# Fitting a minibinder to the head-tail adaptor protein

This site on the head-tail adaptor protein mixes exposed hydrophobic side chains with an arginine, histidines and open backbone groups. A binder has to cover the greasy surface while compensating the polar groups for the water they lose.

The target sequence: MISANMLRHTVTVKRLVKTQGMVQKTQAVMSGVPCTILPMSRENSVAYNISAYKAFDMYTNTDQIKVNDTVTDQSGRNYAVKALNPYENFDNVTHSHYVLELAA

The starting binder, 65 residues long: LSERERHEGERYYFMYLDYRESGGVFRDPEIDRLAAQAEATEDEDELARIAFRMWELMEAERRAA

Co-folded model of the target and the binder:
């Protein structure tokens, strides 16, 4: 579990959902999510095939965020969730680490 | 400390956390003690300085292995 003092950002998570009538709309599925977003190292950004200036790591205590969600930070920047970083021992996992790509 | 330096400190702390979450164990108990201090402080500059020290010790263990 990440301590609250390490989660200095608050984000909204948006997801493309099918509504009544099968029309797809992007909706906020979570708000006020504590996290920390940090620039990714150049070496790691290559591994994810993301331009170095657009690659970010996000750390949070929720596991409810999904690949292809949009994360919007307090300044209005939008990030696409590209991956969940897997841990080898899932029984002991107490936090989530997501890979983000800054949207244009 | 600059914003860049504070971000690097936070990265080093999360490297520690990811290693622990993957089942990793450090030989030097000072690393875990420093992590507890970082988790207790509300001063971003102090947190970054602690996390930088953690990184140095973690790298020393990595090179020794």
């Amino acid at each position: 579990m990440i301590s609250a003092n390490m989660l200095r950002h608050t984000v909204t998570v948006k997801r493309l959902v099918k509504t009544q009538g099968m029309v797809q709309k992007t909706q906020a599925v979570m708000s006020g999510v504590p996290c920390t977003i940090l620039p990714m190292s150049r070496e790691n950004s290559v591994a994810y095939n993301i331009s170095a200036y657009k690659a970010f790591d996000m750390y949070t205590n929720t596991d409810q965020i999904k690949v292809n969600d949009t994360v919007t930070d307090q300044s209005g920047r939008n990030y696409a969730v590209k991956a969940l970083n897997p841990y080898e021992n899932f029984d002991n996992v107490t936090h989530s680490h997501y890979v983000l790509e800054l949207a244009a | 400390l600059s914003e860049r330096e504070r971000h690097e400190g936070e990265r080093y702390y999360f490297m520690y956390l990811d290693y622990r979450e993957s089942g990793g164990v450090f030989r030097d108990p000072e690393i875990d003690r420093l992590a507890a201090q970082a988790e207790a402080t509300e001063d971003e500059d102090e947190l970054a300085r602690i996390a930088f020290r953690m990184w140095e010790l973690m790298e020393a263990e990595r090179r020794a292995a």

All structures and outcomes here were predicted by a model, and none was measured. Each design was made by a script from the template, meaning the best design so far, and compared with it. Replacements always refer to the binder.

## Around the target's N-terminal segment

With E42T and L47Q, predicted affinity rose. Binder L47 had rested against target M6; glutamine kept that contact and added hydrogen bonds to target R8 and the N5 backbone. T42, in a binder loop, only grazed target N5, and some contacts elsewhere were lost. The new bonds offered a plausible explanation, though neither replacement was isolated. Both entered the template.

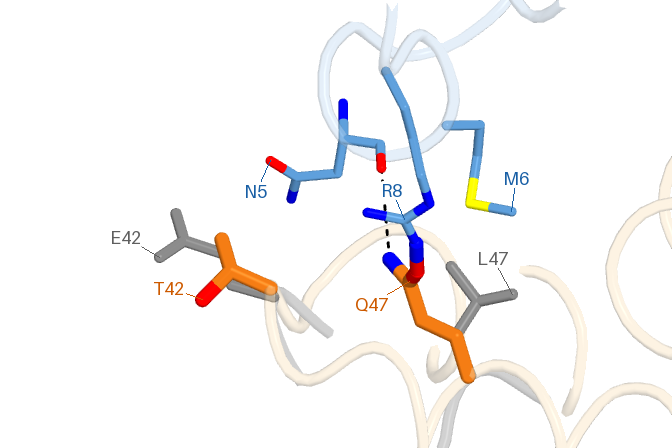
L47Q and E42T beside target N5, M6 and R8, with old side chains gray, new ones orange and target residues blue. Here and below, any dashes link polar atoms that lie close in one sampled model; only those that persist from model to model count as bonds in the text.

Y13D and D18E, in the first helix, made predicted affinity fall sharply. The tyrosine had covered target M6, and the aspartate had hydrogen-bonded to target H95. No reliable bound structure emerged, so lost hydrophobic cover and an overlong acid remained conjectures.

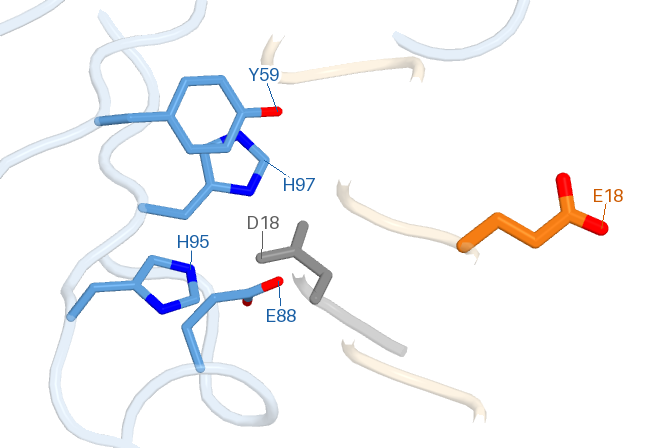
D18E laid onto the template's pose, near target Y59, E88, H95 and H97.

The design carrying E10R, Q47F and F52H was predicted to bind far worse and could not be placed with confidence. Binder E10 had formed a salt bridge with target R8, which arginine might repel, and phenylalanine could not supply the side-chain hydrogen bonds of Q47. Binder F52 had made no consistent contact.

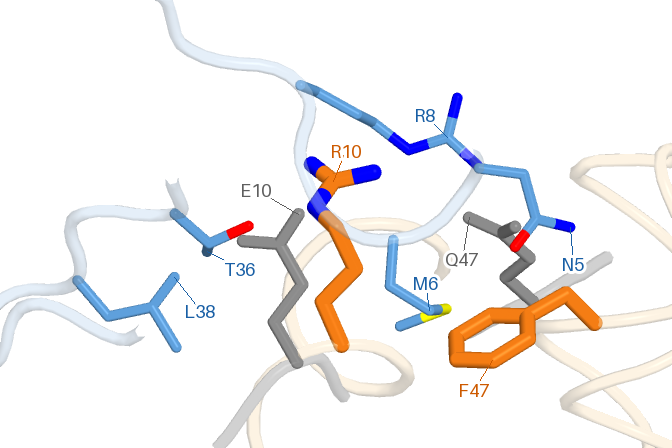
E10R and Q47F with target N5, M6, R8, T36 and L38.

## The target loop around H95

E21Q alone raised predicted affinity greatly. In the first helix, glutamate had hydrogen-bonded to the side chain and backbone of target T94. Glutamine kept those bonds, added their counterparts at target H95, and lay against Y87 and V93. An amide donates as well as accepts hydrogen bonds and costs less to bury than a charge, which probably suited this loop. Q21 joined the template.

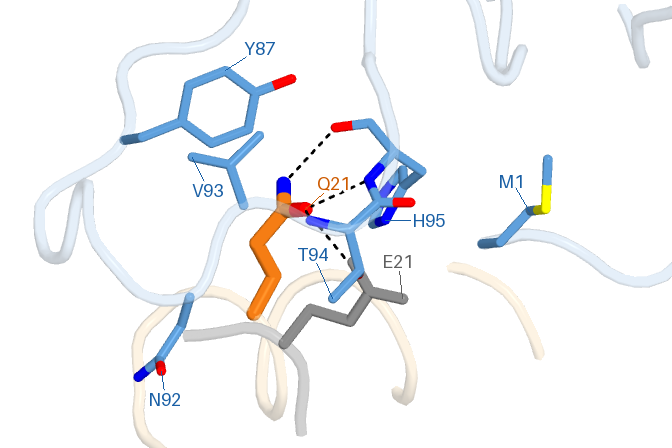
E21Q among target Y87, N92, V93, T94 and H95.

## The target's strand surface and its borders

Predicted affinity fell with H7D, R11K and A40Q. Binder D7 still touched target L38 but no longer P39, while K11 lost arginine's hydrogen bond to the P39 backbone. Position 40 remained marginal to target N5, so the losses at P39 seemed the likelier cause.

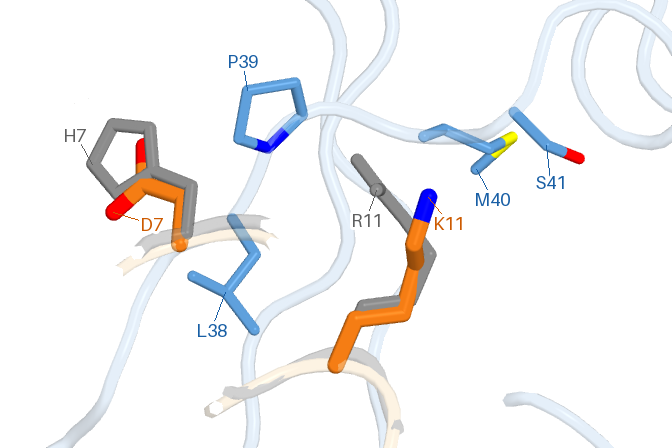
H7D and R11K beside target L38, P39, M40 and S41.

L17M with E39R brought a steep fall in predicted affinity. Binder L17 had contacted target I2, and E39, in the second helix, had bonded through its backbone to target S3 and N5. Both new residues could in principle do likewise, and without a dependable pose the loss went unexplained.

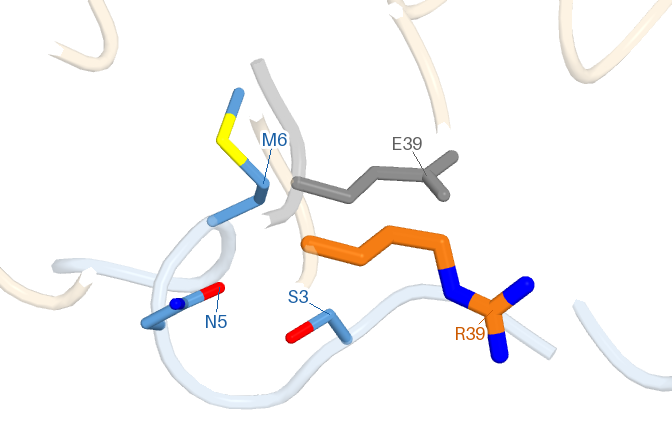
E39R near target S3, N5 and M6.

Combining Q21E and Q47F gave a design predicted to bind much worse. Binder E21 gave up the hydrogen bonds to target H95, while F47 retained contact with target M6 but lost the bonds to N5 and R8. Undoing E21Q could by itself account for a large loss, leaving the share of Q47F uncertain.

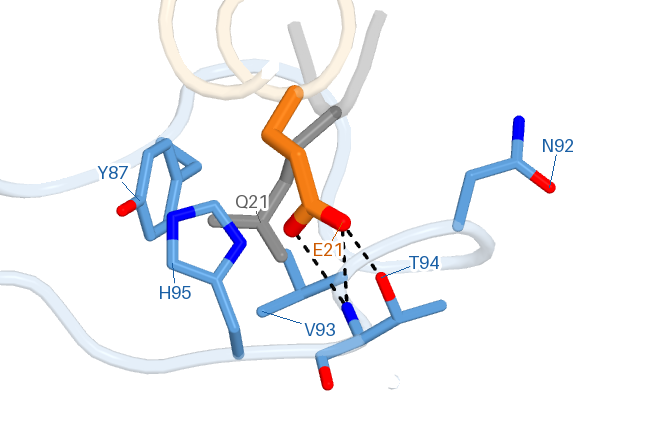
Q21E with target Y87, N92, V93, T94 and H95.

F14W and E44R lowered predicted affinity. In the first helix, tryptophan kept phenylalanine's contacts with target I2, T36 and Y59 and also reached M6 and L38. In the third, R44 turned a salt bridge with target R8 into a close pair of positive charges. Repulsion may have outweighed the added packing, but tryptophan's own effect was unresolved.

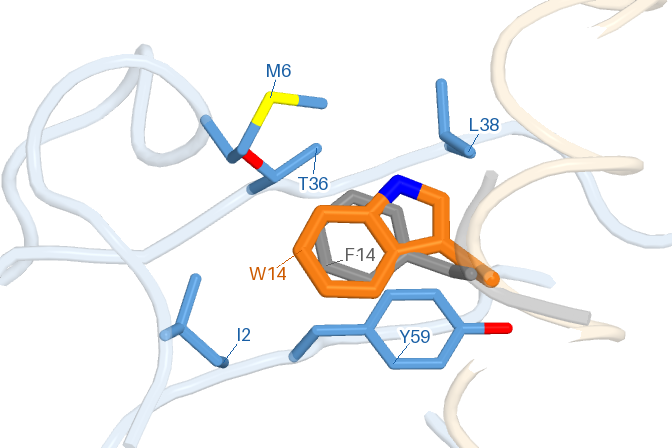
F14W among target I2, M6, T36, L38 and Y59.

On its own, R11K was predicted to bind worse. The shorter lysine merely brushed target L38 and lost the hydrogen bond to the P39 backbone, while binder H7 also left P39. Arginine apparently helped hold this end of the helix against the strand.

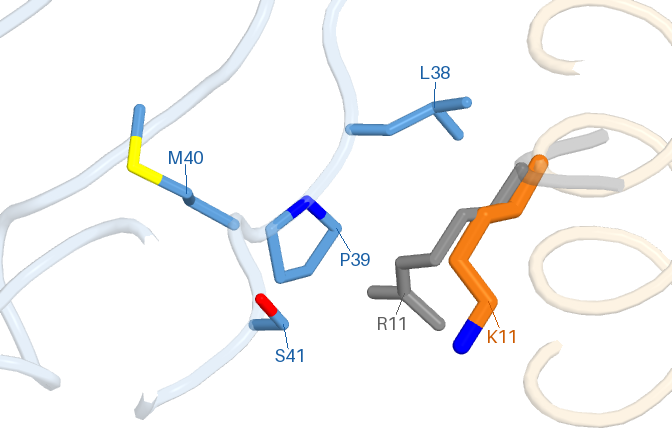
R11K alongside target L38, P39, M40 and S41.

After F14D and L17I, predicted affinity dropped heavily, and no trustworthy pose remained. Binder F14 had sat against target I2, T36 and Y59, with L17 also on I2. Burying a carboxylate there would probably be costly, although the branched isoleucine might also have disturbed the helix.

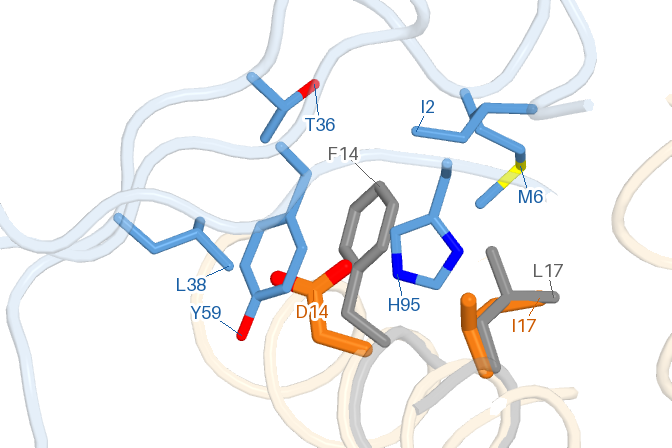
F14D and L17I laid onto the template's pose, with target I2, M6, T36, L38, Y59 and H95.

The pairing of R11K and Y13H was predicted to bind far worse, with its placement uncertain. Binder R11 had bonded to the target P39 backbone, and Y13 had covered target M6. Since the fall exceeded that of R11K alone, the smaller, more polar histidine probably added to the damage.

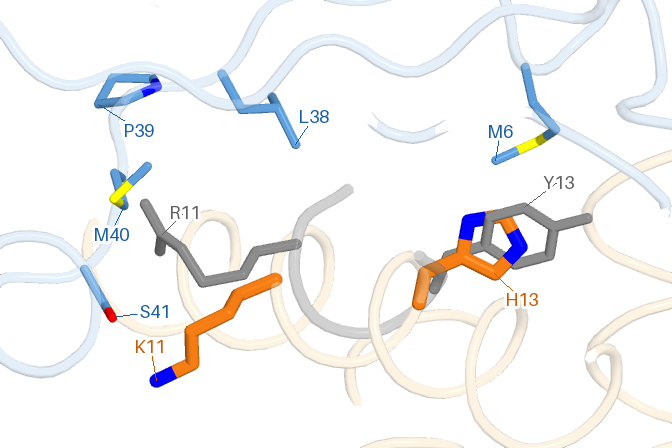
R11K and Y13H superimposed on the template's pose, near target M6, L38 and P39.

R11Q and E44D produced a large fall in predicted affinity. Binder Q11 still bonded to the target P39 backbone, and D44 still paired with target R8. However, the shorter acid no longer packed against R8, and binder Q47 lost its bond to target N5. These modest changes did not fully explain the size of the fall.

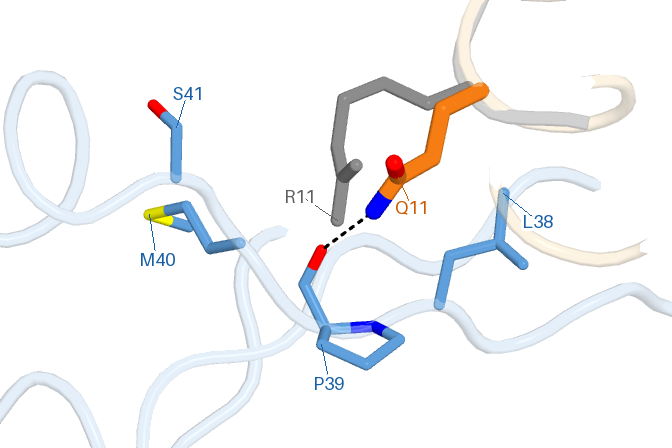
R11Q next to target L38, P39, M40 and S41.

With Y13R, Q21W and Q47H, the design was predicted to bind much worse and had no credible bound arrangement. It replaced the tyrosine over target M6 along with both glutamines, which had bonded to target T94 and H95 on one side and N5 and R8 on the other. Any of these changes could have mattered.

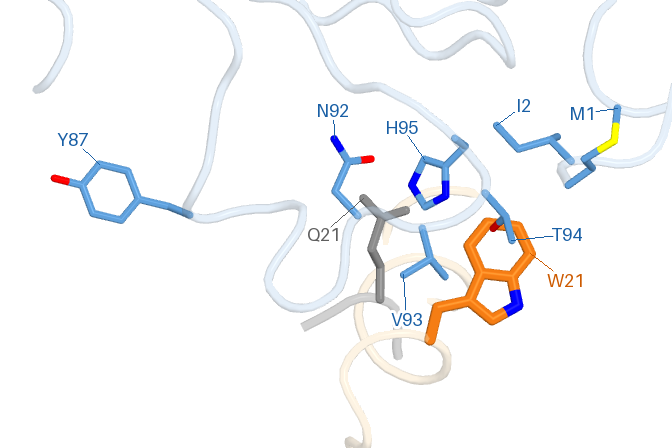
Q21W near target I2, Y87, V93, T94 and H95.

With H7D, E10I and R11K, the design was predicted to bind better. Binder I10 gave up the salt bridge to target R8 but stayed against R8 and L38 and reached M6, which binder F14 also regained. D7 kept contact with target L38 and P39, while K11 again lost the backbone bond. Fuller hydrophobic cover may have repaid the lost polar contacts. The earlier losses with D7 and K11 pointed toward I10, but it was never tried alone. All three replacements entered the template.

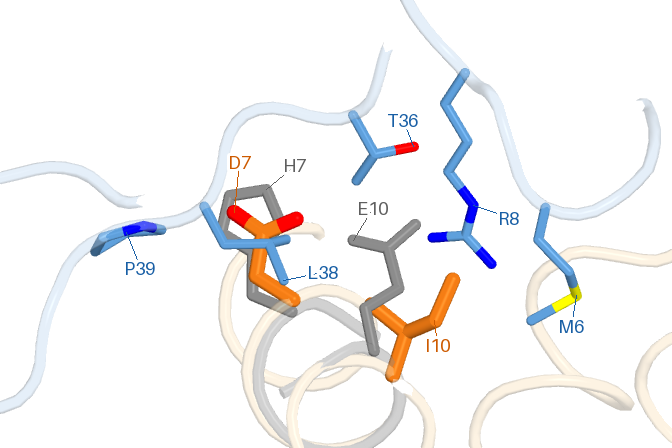
E10I and H7D with target M6, R8, T36, L38 and P39.

## Along the binder's first helix

Predicted affinity fell steeply with I10E and D18F. The first replacement returned a charge to the patch at target M6, R8 and L38, and the second removed the acid that had bonded to target H95 and H97. No reliable pose was available to help separate their effects.

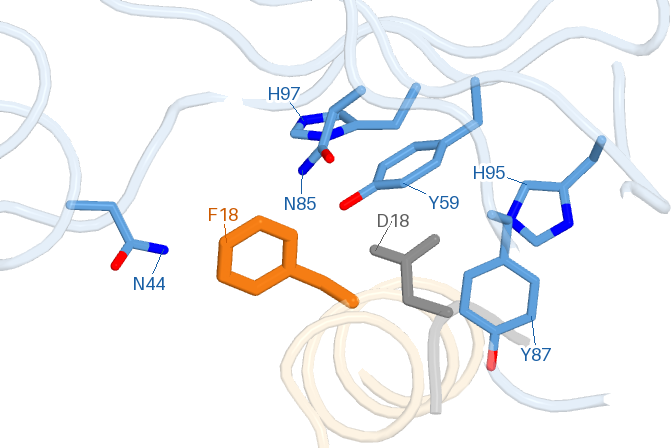
D18F among target Y59, Y87, H95 and H97.

R20D together with Q21H was predicted to bind far worse, and its position on the target was unresolved. Binder R20 had only skimmed target N92, whereas Q21 had bonded closely to T94 and H95. A rigid ring may have been unable to reproduce the amide's geometry, though the charge reversal could also have contributed.

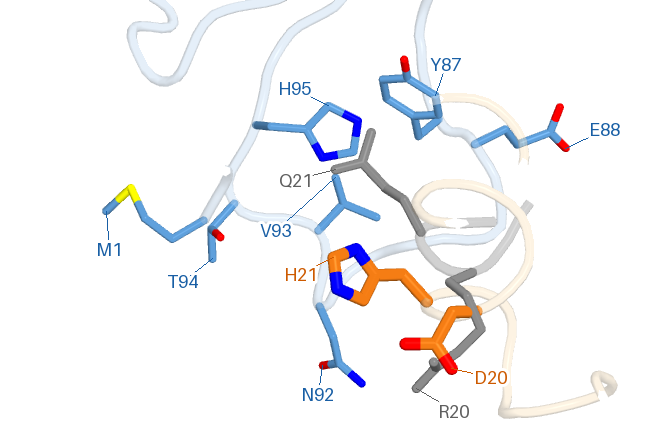
Q21H and R20D near target Y87, N92, V93, T94 and H95.

D7T and K11E lowered predicted affinity greatly. Binder T7 kept target P39 but lost L38, against which E11 now lay more closely than lysine had. Farther along, binder F14 left target M6 and Q21 lost its bond to the H95 backbone, suggesting that the whole helix had shifted.

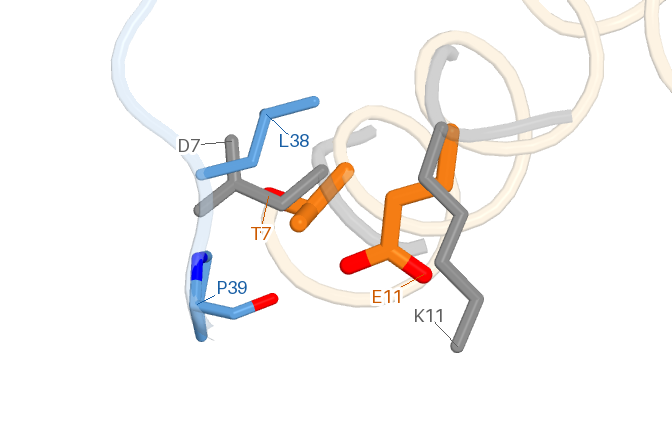
D7T and K11E beside target L38 and P39.

## The whole interface

The best design carried H7D, E10I, R11K, E21Q, E42T and L47Q. It was predicted to bind far better than the start, with a confidently modelled interface.

Its sequence: LSERERDEGIKYYFMYLDYRQSGGVFRDPEIDRLAAQAEATTDEDEQARIAFRMWELMEAERRAA

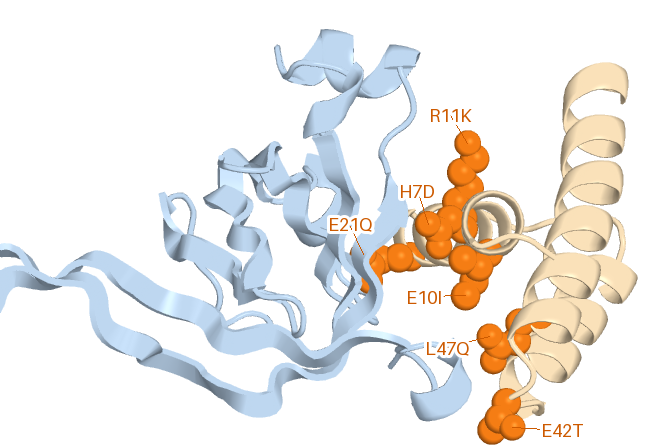
The final complex, with the target pale blue, the binder pale orange and side chains that differ from the start as orange spheres.

The predictions favored a hydrophobic face at binder positions 10, 13 and 14, with isoleucine and two aromatic rings covering target I2, M6, T36, L38 and Y59. Around it they favored well-fitted polar groups. Glutamine at 21, bonding to target T94 and H95, had the clearest support. The case for glutamine at 47 against target N5 and R8, aspartate at 18 against H95 and H97, and glutamate at 44 against R8 rested on combined replacements.

Designs were predicted to bind worse when they put charges at 13 or 14, rings in place of either glutamine, or arginine beside target R8, although each of these came with other changes. At position 11, arginine was favored over lysine in the only direct comparison, so restoring it in the best design remained an untested option.